Scientist: The target is bacterial peptide deformylase, with this sequence: MAEVVLPIAQDGEGILKLIAAKVSAKEFGSLWLRQLVQAMQMTMRYHHGVGIAAPQVYVSKRIIIVASRPNPRYPNAPEMSEIVMVNPEIITKSKESILGEEGCLSVVGTRGNVLRADKLVVEYYTVKGERRQQDFTGFPARIIQHEIDHLNGILFVSYL

The starting minibinder is: MTDRELAEKIVKFLKEELGMTWQEIANLLFKLFVAANIAYYKYGLPKEISEKIQNLLEAMLEVIDEGEKQ

Structure prediction before any mutation:
């Protein structure tokens, strides 16, 4: 079965303004959730993204992918293992913030500098429902804050 | 007919009459789920219709998950 790159919702569309719903316990490990994550991964990679949130592909669920790596859109991005986060929550933010450049697949042609916390502690679940708690610093932390904002109906341009 | 009963009939048809694999059916339902969301959020499909479609699609996904595990 050929995999399909999904349409990406653009700034101005109502889906991007919603508070996304949590993934319920019965959905963990489901074929649907695995299919959605695969499609999000394909869509992100096709567009050389370093992250994506489910609302961007018209699914109002609290799912993000964090995938910092060097690519044409972010040639200096540090490399990390790709992480799928279901129901992510920032438990702790550092008081220190770092200004850095961001772009968004839902806001074509616009990049800008946004102030983000430098360090985070994030709680999340895997696709199978396994609880994780992990520290993030720098660009991965920026990506996570950017993608969680999508789950809360916030686009990065609102900070510019 | 309940959404579950209808879902069972539809999935059975896709599997048995059309010969689709569980993965092929899941892929189709996922695409329909996204299309219905685009229709609602971008093109103004009435909320009640969108909810009925979503409920049926969710029931069908449950049927598929149960069948795949068997």
């Amino acid at each position: 079965m050929a995999e399909v790159v999904l349409p990406i919702a653009q700034d101005g569309e109502g889906i991007l303004k919603l508070i996304a719903a949590k993934v319920s316990a019965k959905e963990f490990g489901s074929l649907w959730l695995r299919q959605l994550v695969q499609a999000m991964q394909m869509t992100m990679r096709y567009h050389h993204g370093v992250g994506i949130a489910a609302p961007q592909v018209y699914v109002s669920k609290r799912i993000i992918i964090v995938a910092s790596r060097p690519n044409p859109r972010y040639p200096n991005a540090p490399e990390m293992s790709e992480i799928v986060m279901v129901n992510p929550e920032i438990i702790t933010k550092s008081k220190e913030s770092i200004l850095g450049e961001e772009g968004c697949l839902s806001v074509v042609g616009t990049r800008g500098n946004v102030l983000r916390a430098d360090k985070l502690v994030v709680e999340y679940y895997t696709v199978k429902g396994e609880r994780r708690q992990q520290d993030f610093t720098g660009f991965p932390a920026r990506i996570i804050q950017h993608e969680i904002d999508h789950l809360n109906g916030i686009l990065f341009v609102s900070y510019l | 007919m309940t959404d579950r009963e209808l879902a069972e009939k539809i999935v059975k048809f896709l599997k048995e009459e059309l010969g689709m694999t569980w993965q092929e059916i899941a892929n189709l339902l996922f695409k329909l789920f996204v299309a219905a969301n685009i229709a609602y959020y971008k093109y103004g499909l009435p909320k009640e219709i969108s909810e009925k479609i979503q409920n049926l699609l969710e029931a069908m996904l449950e049927v598929i998950d149960e069948g795949e595990k068997q």

Colleague: All structures and shifts in binding here are computed predictions, unconfirmed by measurement.

Scientist: Does Ala26Ile bring about stronger binding than the starting design's?

Colleague: No, predicted binding is about equal, so the start remains the incumbent. On the binder's second helix, Ala26 rests against target Leu31. Isoleucine also reaches target Gln35, but the added contact brings no evident benefit.

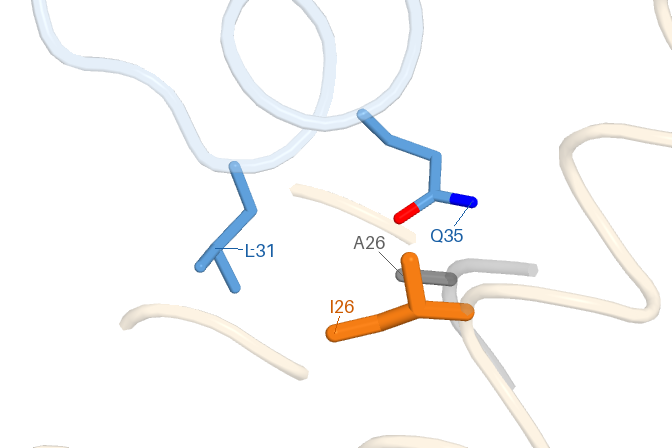
Ala26Ile beside target Leu31 and Gln35, with the old side chain gray, the new one orange and target residues blue. Each close-up shows one of several predicted models, with close polar atoms joined by dashes; only those that persist from model to model count as bonds in the text.

Scientist: What's the binding outcome of Glu58Tyr?

Colleague: A predicted improvement, making this candidate the incumbent. On the binder's third helix, Glu58 has no stable partner, whereas tyrosine lies against target Trp32. Covering that indole with another aromatic ring plausibly helps, though new contacts also appear along the second helix.

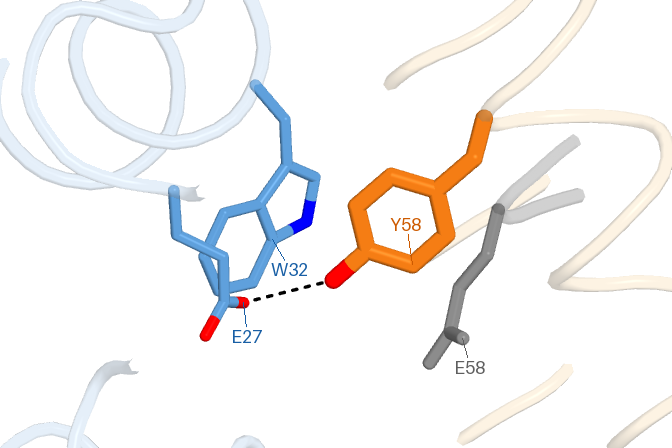
Glu58Tyr with target Glu27 and Trp32.

Scientist: How would binding shift if the binder took on Phe30Trp?

Colleague: It would likely weaken, so Phe30 stays. This second-helix residue sits against target Gln35, Leu36 and Ala39. Tryptophan keeps only Leu36 of those, meeting target Val59 and Trp32 instead and hydrogen bonding to the latter's backbone. The larger ring may fit the original site poorly.

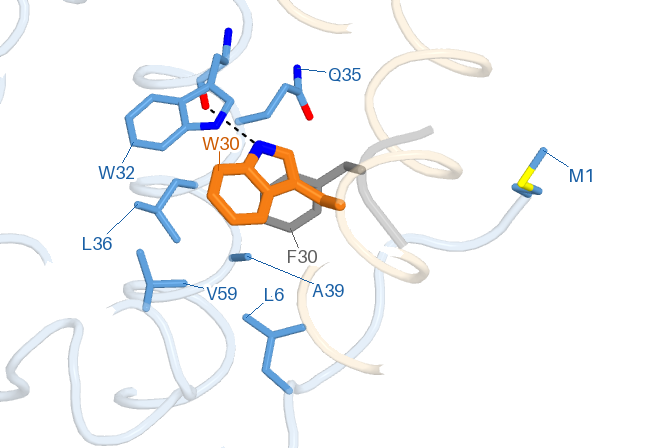
Phe30Trp with target Trp32, Gln35, Leu36, Ala39 and Val59.

Scientist: Might Leu61Phe/Glu68Met make this a weaker binder?

Colleague: Not weaker; it is predicted to be stronger, and both replacements join the incumbent. On the third helix, Phe61 meets target Leu31 and Trp32 as leucine does, while Met68 grazes Leu31 where glutamate has no steady contact. More nonpolar surface probably suits this patch, but neither replacement can be credited alone.

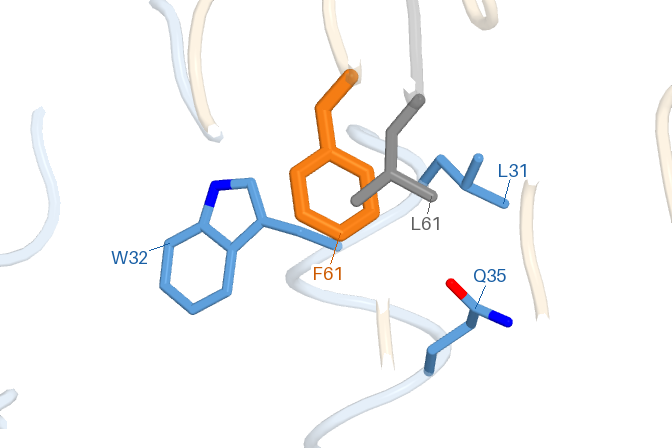
Leu61Phe with target Leu31, Trp32 and Gln35.

Scientist: Is the Ile38Val candidate likely to gain or lose affinity?

Colleague: Likely neither, and the incumbent stands. On the second helix, Ile38 touches target loop residues Pro7 and Tyr58. Valine, one carbon smaller, keeps only the tyrosine contact, suggesting that reaching the proline is dispensable.

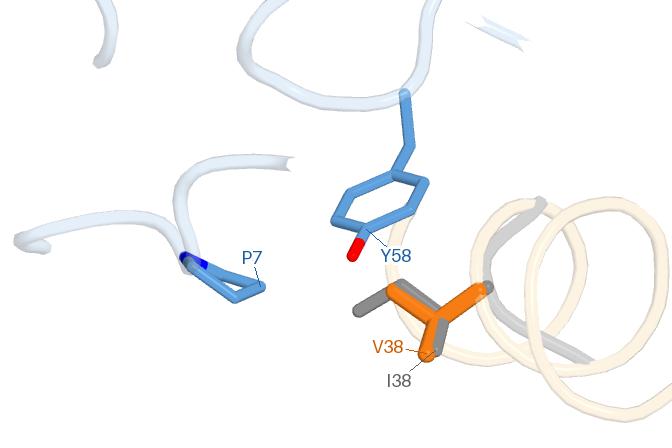
Ile38Val with target Pro7 and Tyr58.

Scientist: Tell me whether Asn37Ile/Tyr41Phe binds better or worse than the incumbent.

Colleague: Far worse in the prediction, so neither is kept. Both sit on the second helix. Ile37 still touches target Tyr58 but lacks asparagine's hydrogen-bonding amide. Binder Tyr41 contacts target Ile15, Leu18 and Tyr58, while phenylalanine meets just Gly14 and Ile15. Each replacement removes a polar group, and either could be responsible.

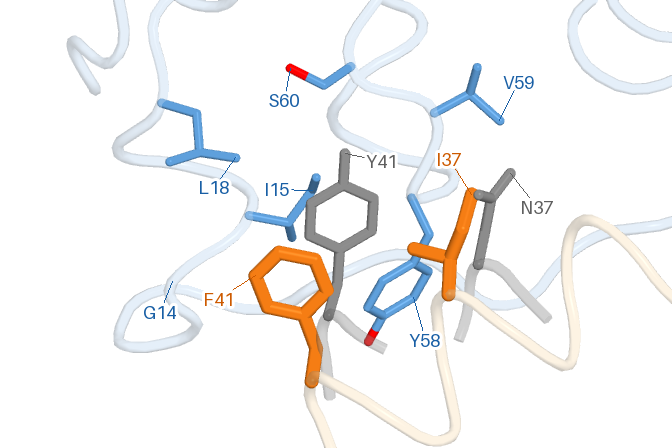
Asn37Ile/Tyr41Phe with target Gly14, Ile15, Leu18 and Tyr58.

Scientist: Does Ile38Asn bring about stronger binding?

Colleague: No, predicted binding weakens sharply, and Ile38 stays. This candidate cannot be placed reliably on the target, so its contacts are unknown. A polar amide is presumably a poor substitute for hydrocarbon against the rings of target Pro7 and Tyr58.

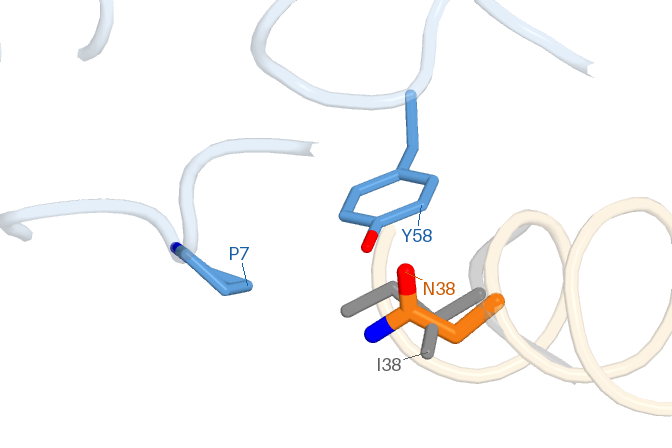
Ile38Asn with target Pro7 and Tyr58.

Scientist: What's the outcome of Phe33Tyr?

Colleague: No meaningful shift is predicted, leaving the incumbent unchanged. On the second helix, Phe33 lies against target Trp32 and Val59. Tyrosine stays on Trp32 and adds a hydrogen bond to it but loses Val59, perhaps an even trade.

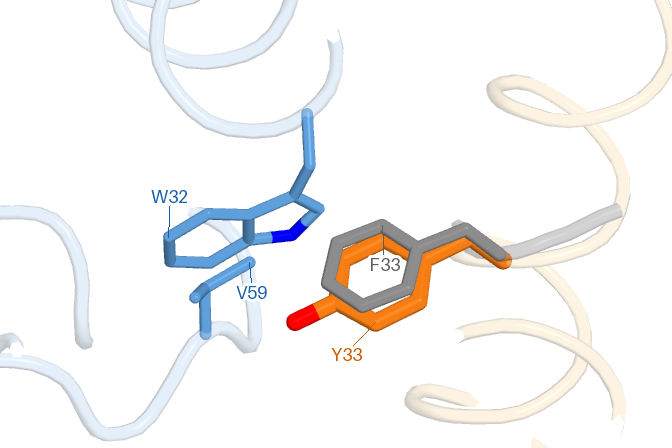
Phe33Tyr with target Trp32 and Val59.

Scientist: How would binding shift with Ala26Thr/Asn37Ile?

Colleague: It would likely weaken greatly, so the pair is dropped. Thr26 keeps target Leu31 and adds Gln35, and Ile37 still meets target Tyr58, so these contacts hardly explain it. Both candidates containing Asn37Ile fare badly, which casts suspicion on losing the amide, although that replacement is never isolated.

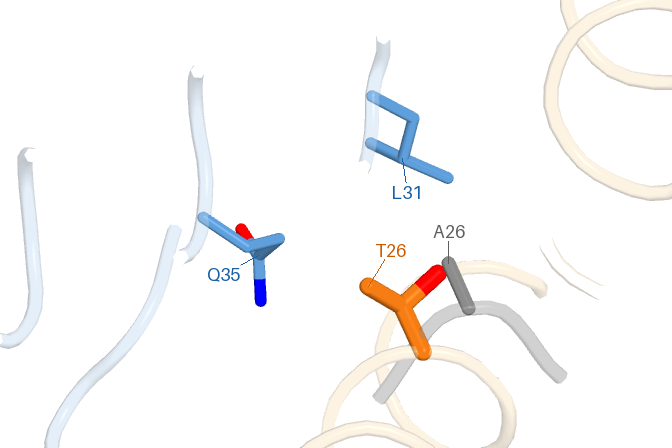
Ala26Thr with target Leu31 and Gln35.

Scientist: I wonder whether Tyr41Glu makes this a weaker binder.

Colleague: Yes, much weaker as modelled, so Tyr41 remains. Glutamate keeps contact with target Ile15 and Tyr58 but loses Leu18. It probably costs too much to remove a broad ring and put a charge beside these largely nonpolar side chains.

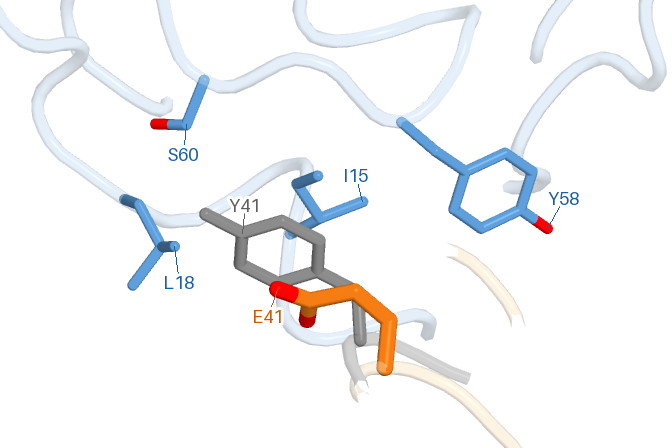
Tyr41Glu with target Ile15, Leu18 and Tyr58.

Scientist: Assess whether Phe30Tyr is likely to gain or lose affinity.

Colleague: It is expected to lose a great deal, and is set aside. Tyrosine retains target Gln35, Leu36 and Ala39 and even adds Leu6, while binder Tyr41 loses target Tyr58. The new hydroxyl may be shielded from water without finding a hydrogen-bond partner.

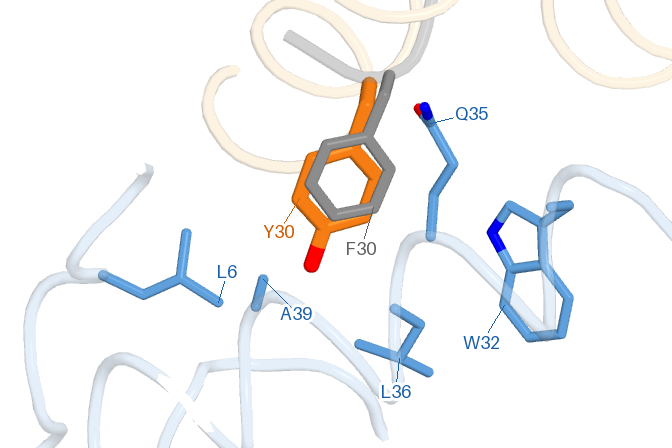
Phe30Tyr with target Leu6, Gln35, Leu36 and Ala39.

Scientist: Does Phe30Ile leave binding better or worse?

Colleague: Far better, by prediction, and this becomes the incumbent. Isoleucine keeps target Gln35, Leu36 and Ala39 and adds Val4. Nearby, binder Gln23 gains a hydrogen bond to target Gln35, binder Ala26 touches that same residue, and binder Asn27 meets target Val4. A compact nonpolar side chain may let the helix settle better than any of the aromatic rings does.

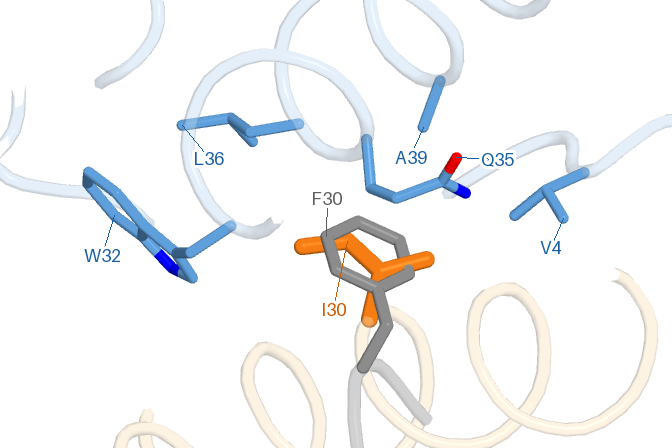
Phe30Ile with target Val4, Gln35, Leu36 and Ala39.

Scientist: Does Tyr58Arg on the binder bring about stronger binding?

Colleague: No, computed binding roughly matches the incumbent's, so tyrosine stays. Arginine still lies against target Trp32 and forms a salt bridge with target Glu27, but it also approaches target Lys61. Repulsion there may offset the attraction.

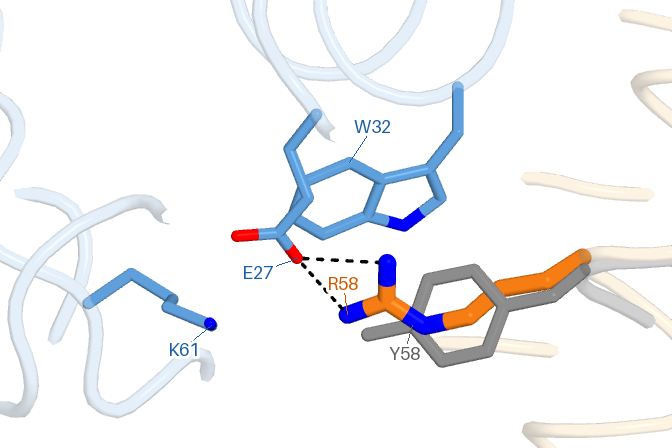
Tyr58Arg with target Glu27, Trp32 and Lys61.

Scientist: What's the binding outcome of Val34Tyr?

Colleague: A large predicted reduction, so Val34 is retained. This second-helix valine touches target Leu6 and Tyr58. Tyrosine keeps Leu6 but exchanges the other contact for target Leu36 and Ala39, while binder Gln23 and Asn27 lose their hydrogen bonds to target Gln35. Its bulk probably disturbs the seating of the helix.

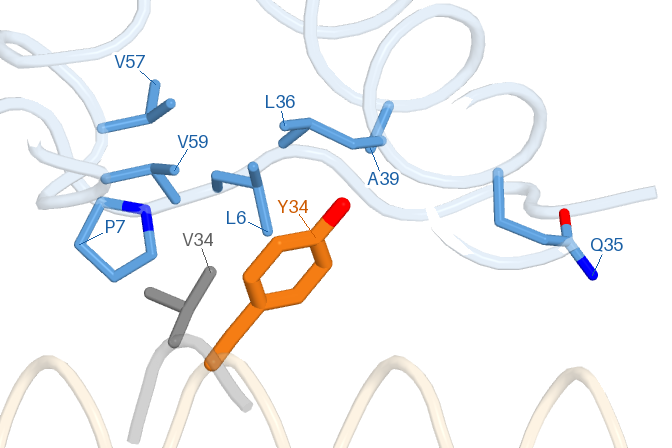
Val34Tyr with target Leu6, Leu36 and Ala39.

Scientist: How would binding shift if the binder took on Ile30Lys/Lys42Arg?

Colleague: It would likely weaken severely, and neither is carried forward. Lys30 hydrogen bonds to target Gln35 and Gln38 but gives up Leu36 and Ala39. Farther along the helix, Arg42 preserves the salt bridge to target Glu13 and adds a hydrogen bond to target Tyr58. Charge at position 30 seems the likelier cause, though the effects aren't separated.

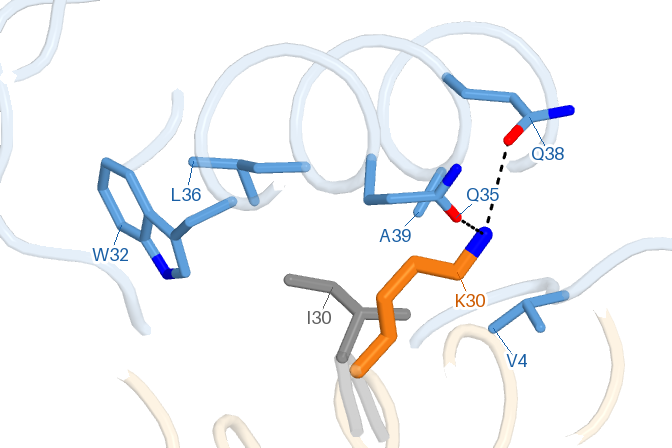
Ile30Lys with target Gln35, Leu36, Gln38 and Ala39.

Scientist: Might Ile38Met make this a weaker binder?

Colleague: Not weaker, just about equivalent in the prediction, so the incumbent holds. Methionine touches target Pro7 and Tyr58 as isoleucine does. Taken with valine and asparagine, this suggests that nonpolar character matters more here than exact shape.

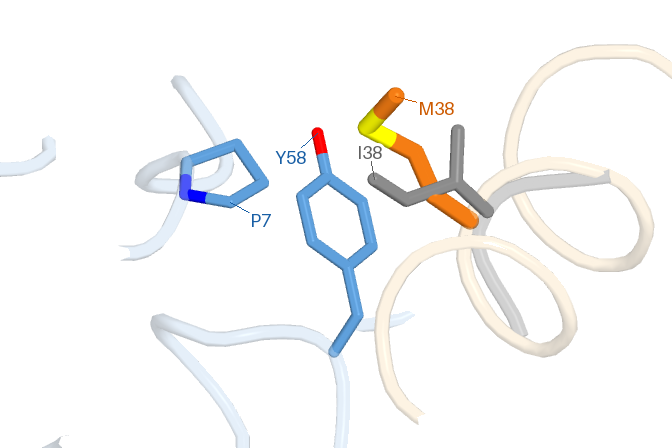
Ile38Met with target Pro7 and Tyr58.

Scientist: Which candidate is best overall?

Colleague: The one carrying Phe30Ile/Glu58Tyr/Leu61Phe/Glu68Met, predicted to bind far better than the start. Its sequence is: MTDRELAEKIVKFLKEELGMTWQEIANLLIKLFVAANIAYYKYGLPKEISEKIQNLLYAMFEVIDEGMKQ

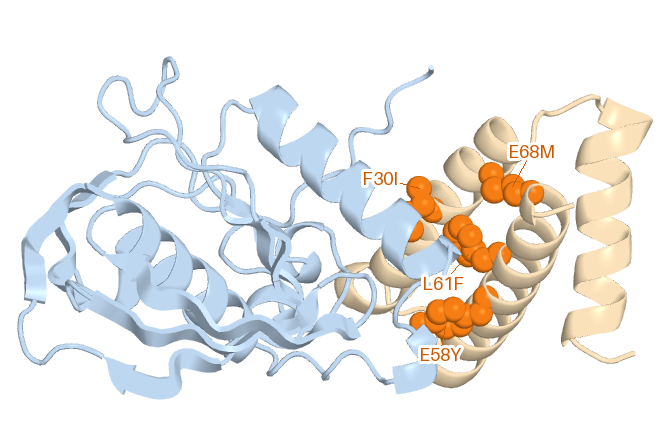
The final complex, with the target pale blue, the binder pale orange and side chains that differ from the start as orange spheres.

Scientist: What does this target want from a binder?

Colleague: The predictions favor a second helix with modestly sized nonpolar residues at its center: isoleucine at 30, valine at 34, and isoleucine, valine or methionine at 38. Binder Phe33 covers target Trp32 and Val59, and binder Tyr41 covers target Ile15 and Leu18. Polar contacts accompany these in the final model: binder Gln23 and Asn27 hydrogen bond to target Gln35, binder Asn37 bonds to the backbone of target Tyr58, and binder Lys42 pairs with target Glu13.

On the third helix, they favor covering target Leu31 and Trp32, with tyrosine or arginine at 58, and Phe61 together with Met68.

They disfavor aromatic rings at 30, tyrosine's bulk at 34, a polar amide at 38 and a negative charge at 41. Paired replacements also caution against lysine at 30, isoleucine at 37 and phenylalanine at 41. An added hydrogen bond or salt bridge does not by itself ensure better predicted binding, especially when it comes at the expense of nonpolar packing.